Shaping a minibinder against ferrous iron transport protein A

Ferrous iron transport protein A is a small bacterial protein involved in iron uptake. The site addressed here centers on an exposed strand, with a largely hydrophobic helical patch on one side and a sheet surface rich in charged residues on the other.

Target sequence: MKSLKESKCGETVTVQKLLGEGALKRRIMDMGITKGTSVYIRKVAPLGDPVEITVRGYELSIRKGDAENILVG

Starting minibinder, 77 residues: GEEVREKVEKIEEDEIYVEEVGGDDYLAQLRRPVRLKVNGKSLEVKAAVLADSEEEAFSLLKEMLEDHLEEFEKKVQ

Backbone model:
Amino acid sequence: MKSLKESKCGETVTVQKLLGEGALKRRIMDMGITKGTSVYIRKVAPLGDPVEITVRGYELSIRKGDAENILVG
Amino acid sequence: GEEVREKVEKIEEDEIYVEEVGGDDYLAQLRRPVRLKVNGKSLEVKAAVLADSEEEAFSLLKEMLEDHLEEFEKKVQ
């Protein structure tokens, strides 16, 4: 199981688990990023940071520290 | 093109909602989708950014929008 940070441009992956706890995790879940959510990896900047995804009809850019907490399969 | 760059540059602070999350992260979201119409075709982009500072969140949001809109402009003839 890998995180969004290790995902490659052009992949479509499924969210398996959100790591951590607290306000950030809750906010990510409120944005609709939960287990079973399909995520398209649109762009990955050098060094894997940030990661840009297409999810639930919107575009989201995530810094690697946050992307590491979103496990996908 | 130049139309896209001007459109993104004109996005002001009051068109972007910014929220501090957990003390260390910033979520910036467009209050409304950004729309571009070229040759009778339209694109609507909803976008958000999670970043380490408010300034970074604004910058990344605008960069992502410009990239998306430029890509659309190139596809439409």

All structures and outcomes here are computed predictions of interface quality, with no experiment behind them. Mutations are always in the binder, while three-letter residue names refer to the target unless marked as the binder's. Each round starts from the baseline, the best design so far.

Initially, the binder's fourth strand pairs with the backbone of Glu59, Ser61 and Arg63. Its first two strands cover the helical patch at Leu24, Arg27 and Met31, and its second helix lies across Arg42, Glu52 and Glu59.

Round 1 changes alanine 48 to lysine, leucine 60 to tryptophan and histidine 68 to arginine, and is predicted to weaken binding greatly. The alanine pairs with the target strand; on the second helix, the leucine grazes Pro50 and Arg63, and the histidine hydrogen-bonds to Arg42, Glu52 and Glu59. The variant cannot be placed reliably, so no single mutation can be blamed.

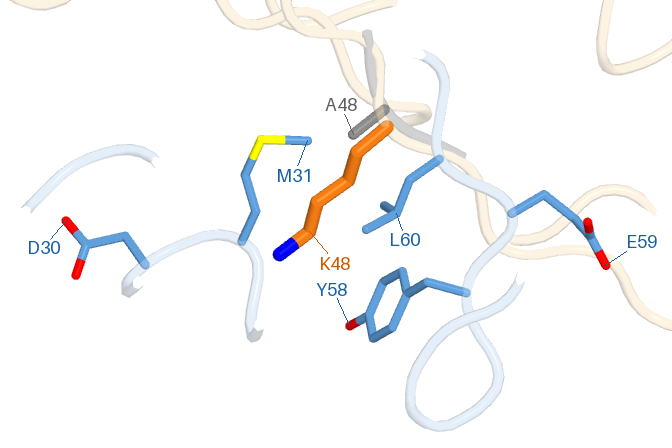
Alanine 48 to lysine near target Met31, Tyr58 and Glu59, with the old side chain gray, the new one orange and target residues blue. The close-ups each come from a single predicted structure, whose polar contacts are dashed; the discussion ignores those that don't recur across predictions.

Round 2 mutates leucine 50 to phenylalanine, aspartate 52 to glutamate, methionine 64 to isoleucine and aspartate 67 to asparagine. It comes out far behind in the prediction. The leucine rests against Ile28, the methionine covers the target sheet, and the aspartates form salt bridges with Arg63 and Arg42, respectively. No dependable model shows what replaces these contacts.

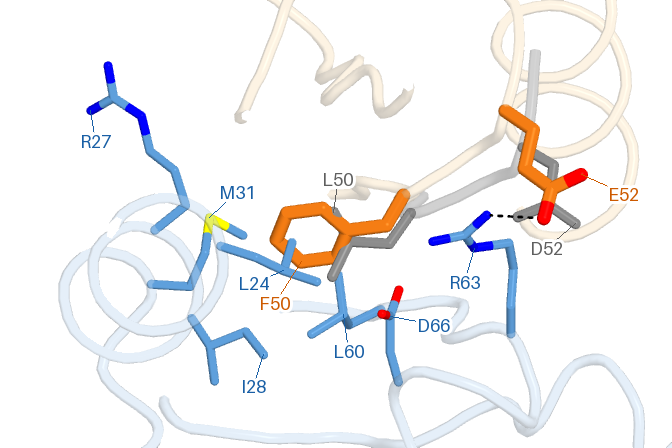
Leucine 50 to phenylalanine and aspartate 52 to glutamate, near target Ile28 and Arg63.

In round 3, valine 21 to leucine and histidine 68 to arginine are predicted to strengthen binding greatly, and both enter the baseline. On the first strand, the leucine keeps the valine's contacts with Leu24 and Arg27 but leaves Ala23. The arginine trades the histidine's hydrogen bonds for a salt bridge with Glu59, despite lying near Arg42. Binder Asp25 also gains a salt bridge with Arg63. Better charge pairing may contribute, but the two mutations cannot be separated.

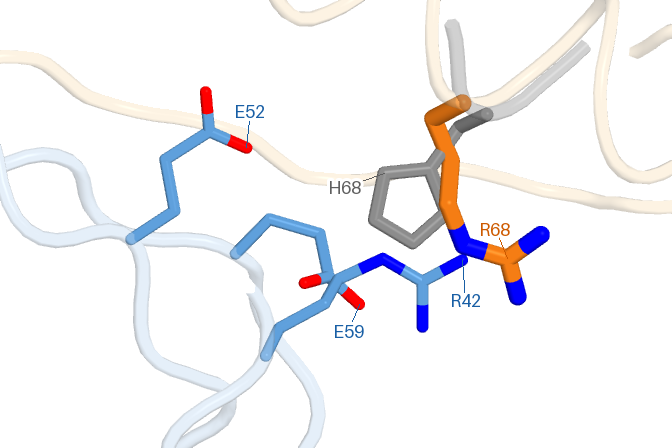
Histidine 68 to arginine, near target Arg42, Glu52 and Glu59.

Round 4 changes valine 49 to alanine, leucine 50 to isoleucine and leucine 60 to tryptophan. The prediction is about level, and the baseline stays. The alanine largely withdraws from Ser61, and the isoleucine keeps Leu24 and Ile28 but loses Ile62. The tryptophan reaches Asp49, Pro50 and Arg63, where leucine has no lasting contact. Gains and losses may cancel.

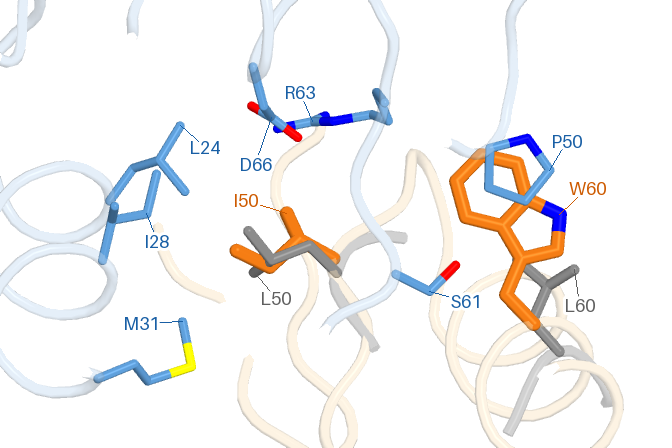
Leucine 50 to isoleucine and leucine 60 to tryptophan, near target Leu24, Ile28, Pro50 and Arg63.

Round 5 combines alanine 48 to glycine, leucine 50 to glutamine and aspartate 67 to methionine, and is strongly disfavored by the calculation. Strand pairing survives, but the glutamine abandons Leu24 and Ile28 and hydrogen-bonds to Asp66 and the Arg63 backbone. The methionine forfeits the aspartate's salt bridge, which in this baseline is with Lys43. The new polar bonds probably do not repay the lost hydrophobic packing, and glycine may loosen the strand.

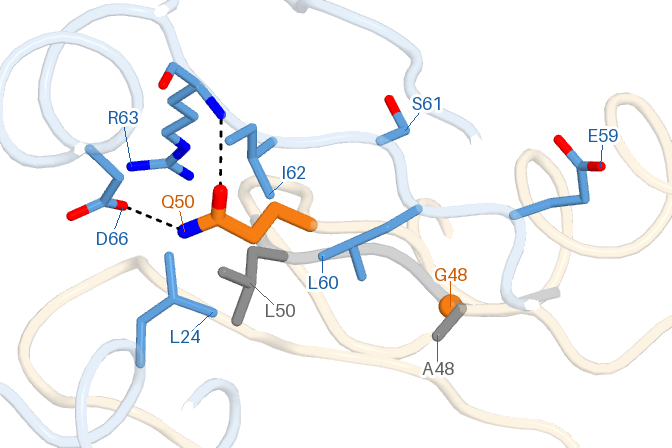
Leucine 50 to glutamine and alanine 48 to glycine, near target Leu24, Ser61, Arg63 and Asp66.

Round 6 mutates leucine 21 to aspartate, leucine 27 to tryptophan, alanine 47 to arginine and methionine 64 to lysine. The result is far inferior by the score. The tryptophan retains Arg27 and Met31, and salt bridges appear from the aspartate to Arg26 and Arg27, the arginine to Glu52 and Glu59, and the lysine to Glu52. However, position 21 leaves Leu24 and position 64 stops packing against the sheet. Charges are costly to strip of water, which may make them poor substitutes here.

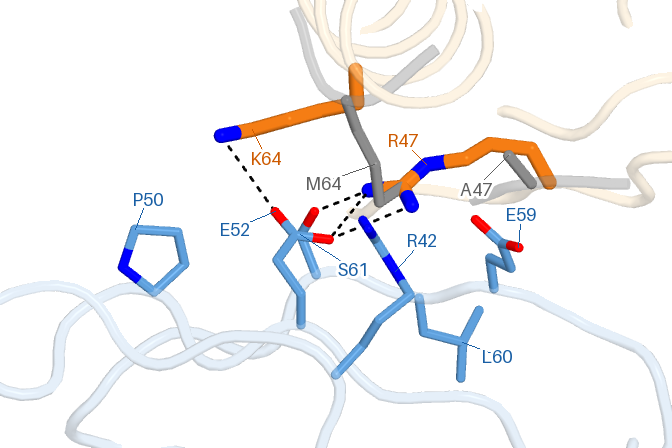
Alanine 47 to arginine and methionine 64 to lysine, near target Arg42, Glu52 and Glu59.

In round 7, leucine 27 to methionine, lysine 46 to serine, alanine 47 to leucine and glutamate 71 to alanine are predicted to impair binding severely. In the baseline, the leucine touches Arg27 and Met31, the lysine lies against Tyr58, and the glutamate pairs with Arg42. Shortening the latter two plausibly costs those contacts, though the variant's placement is too uncertain to tell.

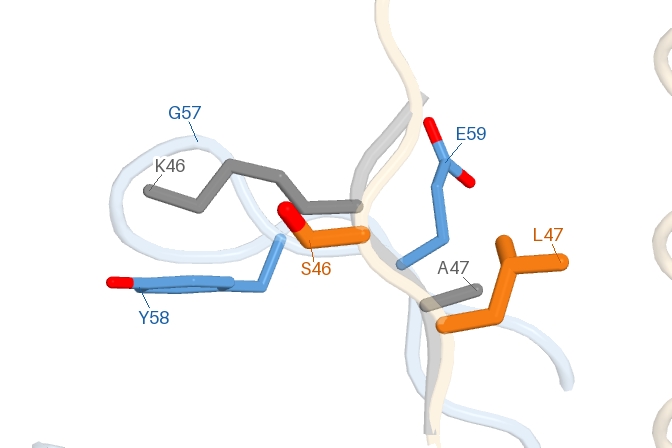
Lysine 46 to serine and alanine 47 to leucine, near target Gly57, Tyr58 and Glu59.

Round 8, with leucine 27 to histidine and arginine 68 to glutamine, falls far behind in the prediction. On the second strand, the histidine hydrogen-bonds to Arg27 but loses Met31, while the glutamine reduces the salt bridge with Glu59 to a neutral hydrogen bond. Either loss could matter.

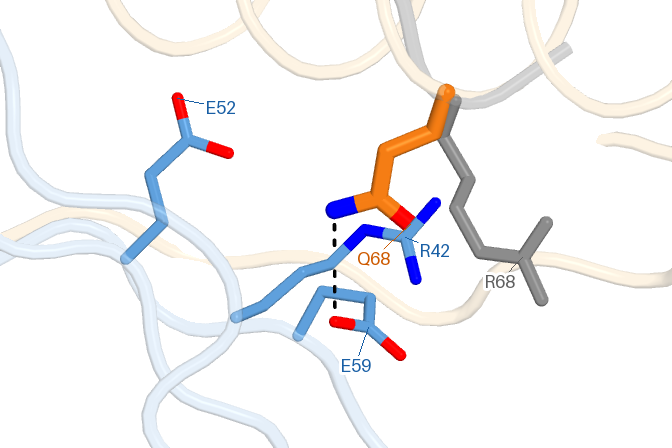
Arginine 68 to glutamine, near target Arg42, Glu52 and Glu59.

Round 9 changes lysine 46 to glutamine and methionine 64 to valine, a pair the calculation strongly disfavors. The glutamine keeps the lysine's contacts, and the valine holds Glu52 and Glu59 while losing Ser61. These small differences explain little, although binder residues 24, 25 and 51 also lose their bonds to Arg63.

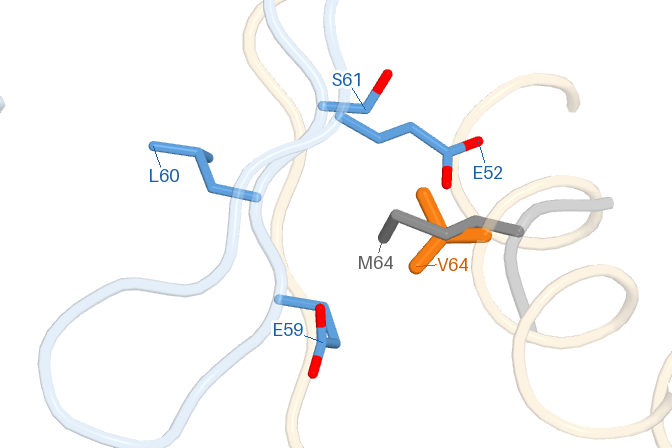
Methionine 64 to valine, near target Glu52, Glu59 and Ser61.

Round 10 mutates leucine 27 to phenylalanine, leucine 60 to tryptophan, methionine 64 to valine and aspartate 67 to histidine. It is predicted to improve binding and becomes the baseline. The phenylalanine preserves packing with Arg27 and Met31, the tryptophan adds Asp49, Pro50 and Arg63, and the valine touches Glu52 and Ser61. The histidine gives up the salt bridge with Lys43 but still lies against it, and replaces a like-charge approach to Glu52 with a hydrogen bond. That relief may help, and valine is evidently tolerable in this company.

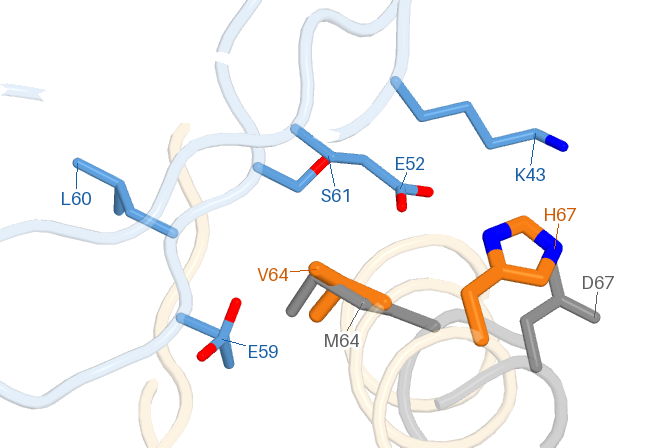
Methionine 64 to valine and aspartate 67 to histidine, near target Lys43, Glu52 and Ser61.

In round 11, glutamate 3 to serine, glutamate 13 to glycine, leucine 50 to isoleucine and valine 64 to methionine leave predicted binding essentially unchanged, and none is kept. The first two positions make no consistent target contact. The isoleucine retains the hydrophobic partners of leucine, and the methionine adds Glu59 and target Leu60 without evident net benefit.

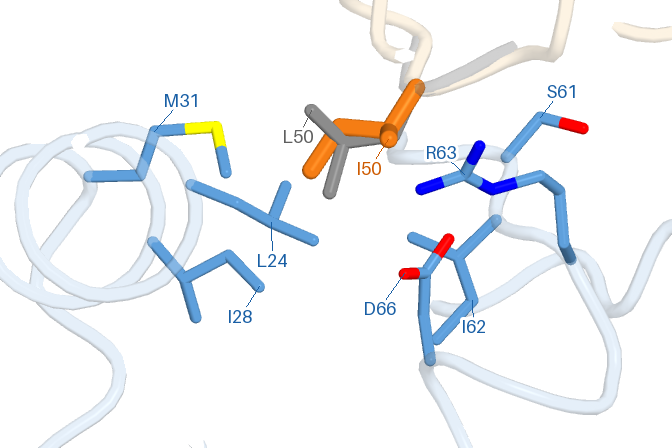
Leucine 50 to isoleucine, near target Leu24, Ile28, Met31 and Ile62.

Round 12 changes alanine 48 to lysine, valine 49 to alanine and tryptophan 60 to arginine. It comes out ahead in the prediction, and all three carry forward. The lysine maintains strand pairing and adds packing against Met31 and Tyr58, presumably through its hydrocarbon stem, while the alanine eases away from Ser61. The arginine leaves Arg63, keeps Pro50 and forms a salt bridge with Asp49. The same lysine appears in round 1, so its value may depend on its neighbors.

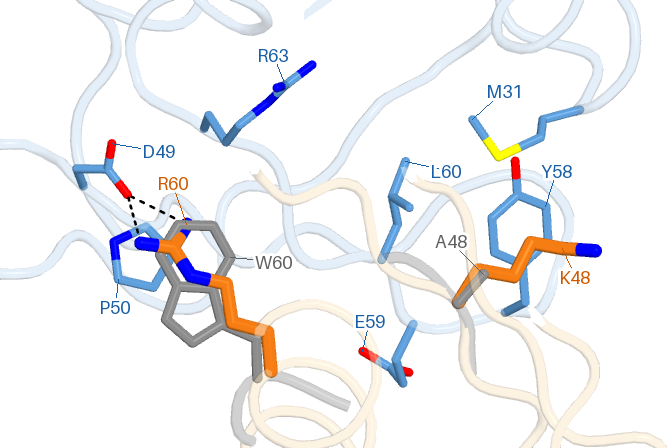
Tryptophan 60 to arginine and alanine 48 to lysine, near target Met31, Asp49, Pro50 and Tyr58.

Round 13 combines lysine 46 to arginine, alanine 49 to phenylalanine, glutamate 63 to tyrosine and arginine 68 to glutamate, and is far inferior by the score. No trustworthy complex emerges. Although the tyrosine removes a negative charge near Glu52, the new glutamate would face Glu59 with like charge in place of a salt bridge, and the phenylalanine may crowd the target strand.

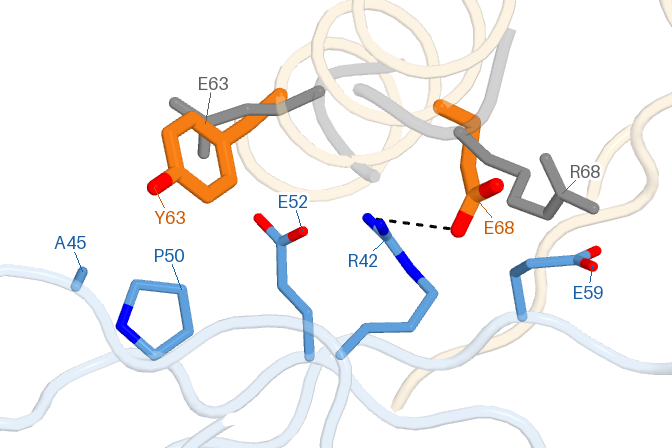
Arginine 68 to glutamate and glutamate 63 to tyrosine, near target Arg42, Glu52 and Glu59.

In round 14, glutamate 19 to aspartate and alanine 49 to glutamate are predicted to weaken binding sharply. The binding geometry is unresolved, but the shorter aspartate may miss the salt bridge with Arg27, and the glutamate could bury a charge where alanine just brushes target Leu60 and Ser61.

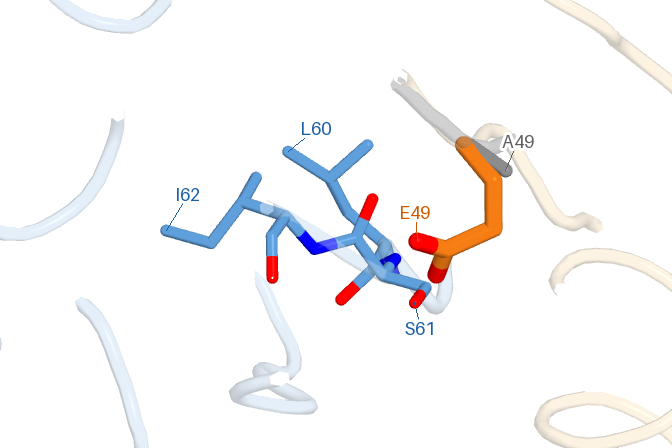
Alanine 49 to glutamate, overlaid on the baseline pose near target Leu60, Ser61 and Ile62.

Round 15 mutates leucine 50 to threonine, arginine 68 to glutamine and glutamate 71 to phenylalanine. The calculation heavily disfavors the set and finds no reliable arrangement. Threonine probably covers Leu24, Ile28 and Met31 less well than leucine, and the other mutations remove the charges that pair with Glu59 and Arg42.

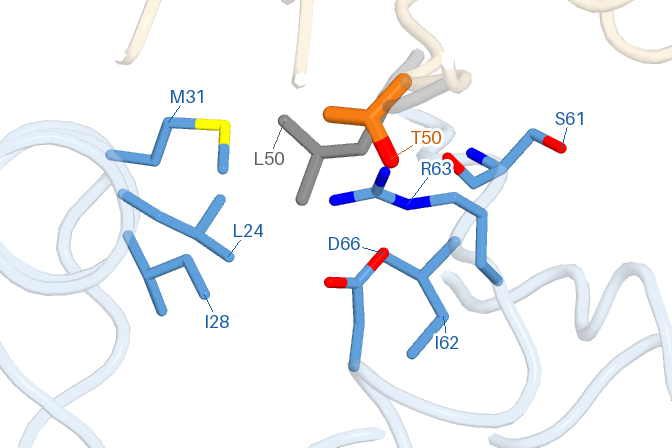
Leucine 50 to threonine, overlaid on the baseline pose near target Leu24, Ile28 and Met31.

Round 16 changes aspartate 25 to asparagine, leucine 50 to glycine and valine 64 to isoleucine, and is predicted to impair binding greatly. The asparagine exchanges Leu24 packing and the Arg63 salt bridge for hydrogen bonds to Arg27 and Arg63, and the isoleucine adds target Leu60. The glycine keeps its backbone bond to Ser61 but loses all the leucine's packing, which suggests that strand pairing alone is insufficient.

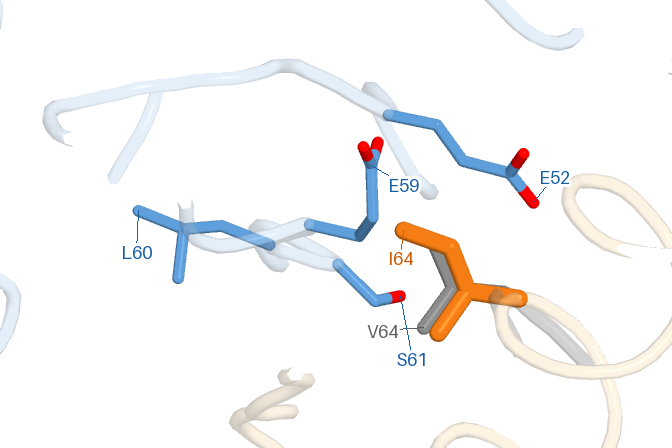
Valine 64 to isoleucine, near target Glu52, Glu59, Leu60 and Ser61.

Round 17, with alanine 51 to serine and aspartate 52 to leucine, is inferior by the score. Position 51 loses its backbone hydrogen bond to Arg63, and in the adjoining loop the leucine merely leans on that arginine where aspartate forms a salt bridge. Arg63 appears to prefer an acidic partner here.

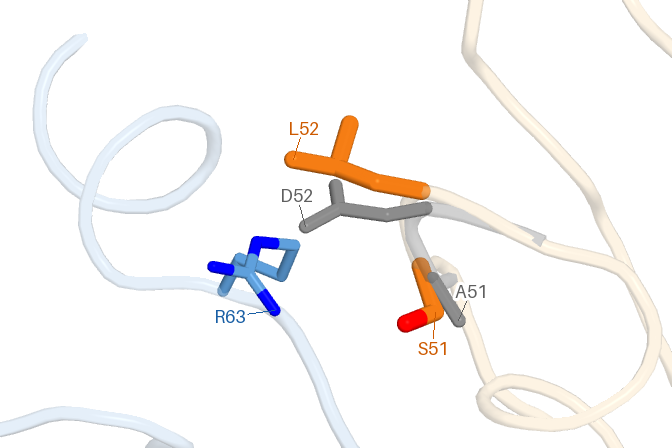
Aspartate 52 to leucine and alanine 51 to serine, near target Arg63.

In round 18, arginine 68 to glutamate and glutamate 71 to phenylalanine come out far behind in the prediction. The original residues form salt bridges with Glu59 and Arg42, respectively. Losing both and setting an acid near Glu59 is a likely cause, though no well-defined complex confirms it.

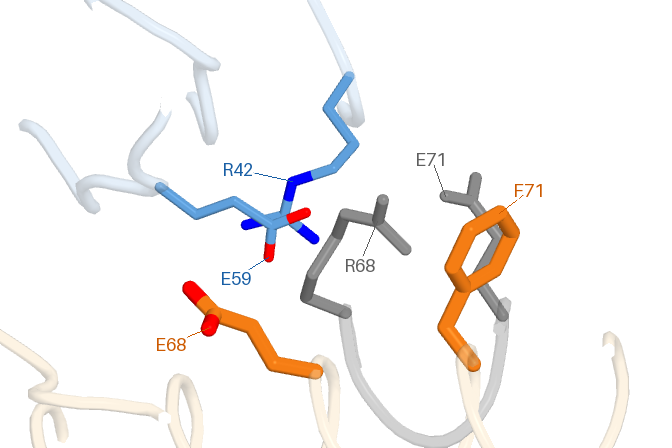
Arginine 68 to glutamate and glutamate 71 to phenylalanine, near target Arg42 and Glu59.

Round 19 mutates aspartate 25 to tryptophan, alanine 47 to arginine and histidine 67 to isoleucine, and is predicted to weaken binding greatly. The new contacts are uncertain, but tryptophan cannot reproduce the salt bridge with Arg63, nor isoleucine the hydrogen bond to Glu52. The arginine might also approach the like charge of Arg42, as in round 6.

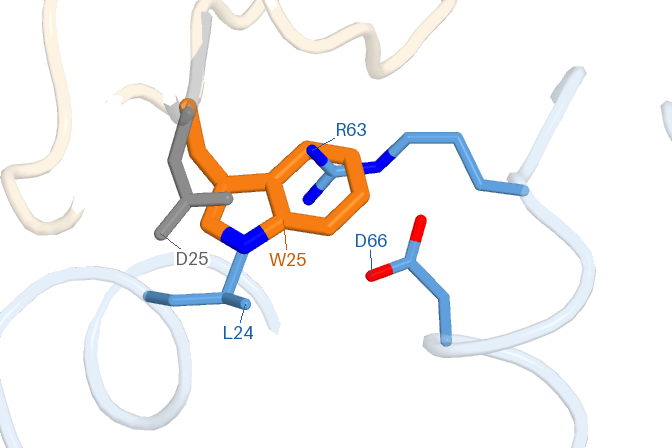
Aspartate 25 to tryptophan, overlaid on the baseline pose near target Leu24, Arg63 and Asp66.

The best design is that of round 12, which builds on rounds 3 and 10 and is far superior to the start by the score, with a confidently modelled interface.

Final sequence: GEEVREKVEKIEEDEIYVEELGGDDYFAQLRRPVRLKVNGKSLEVKAKALADSEEEAFSRLKEVLEHRLEEFEKKVQ

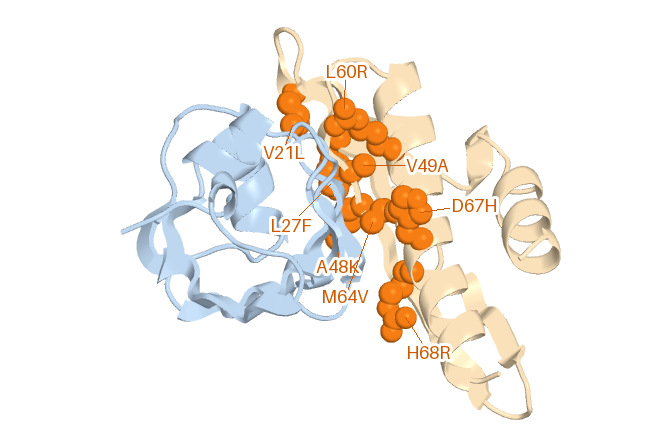
The final complex, with the target pale blue, the binder pale orange and side chains that differ from the start as orange spheres.

Because no mutation is tested alone, the preferences of individual positions remain inferences. The predictions favor a binder strand that pairs with Glu59 and Ser61 through positions 46, 48 and 50, with leucine or isoleucine at 50 covering Leu24, Ile28 and Met31. Lysines at 46 and 48 can lie against Tyr58, while 49 is best kept small and nonpolar. Leucine at 21 and phenylalanine or leucine at 27 cover the helical patch, and valine or methionine at 64 covers the sheet.

Around this core, the predictions favor matched polar partners: glutamate at 19 for Arg27, aspartates at 25 and 52 for Arg63, arginine at 60 for Asp49, histidine at 67 for Glu52, arginine at 68 for Glu59 and glutamate at 71 for Arg42. They disfavor designs with glycine, a polar residue or phenylalanine at 50, large side chains at 47 or 49, or glutamine or glutamate at 68, as well as those that buy new salt bridges at the expense of hydrophobic packing.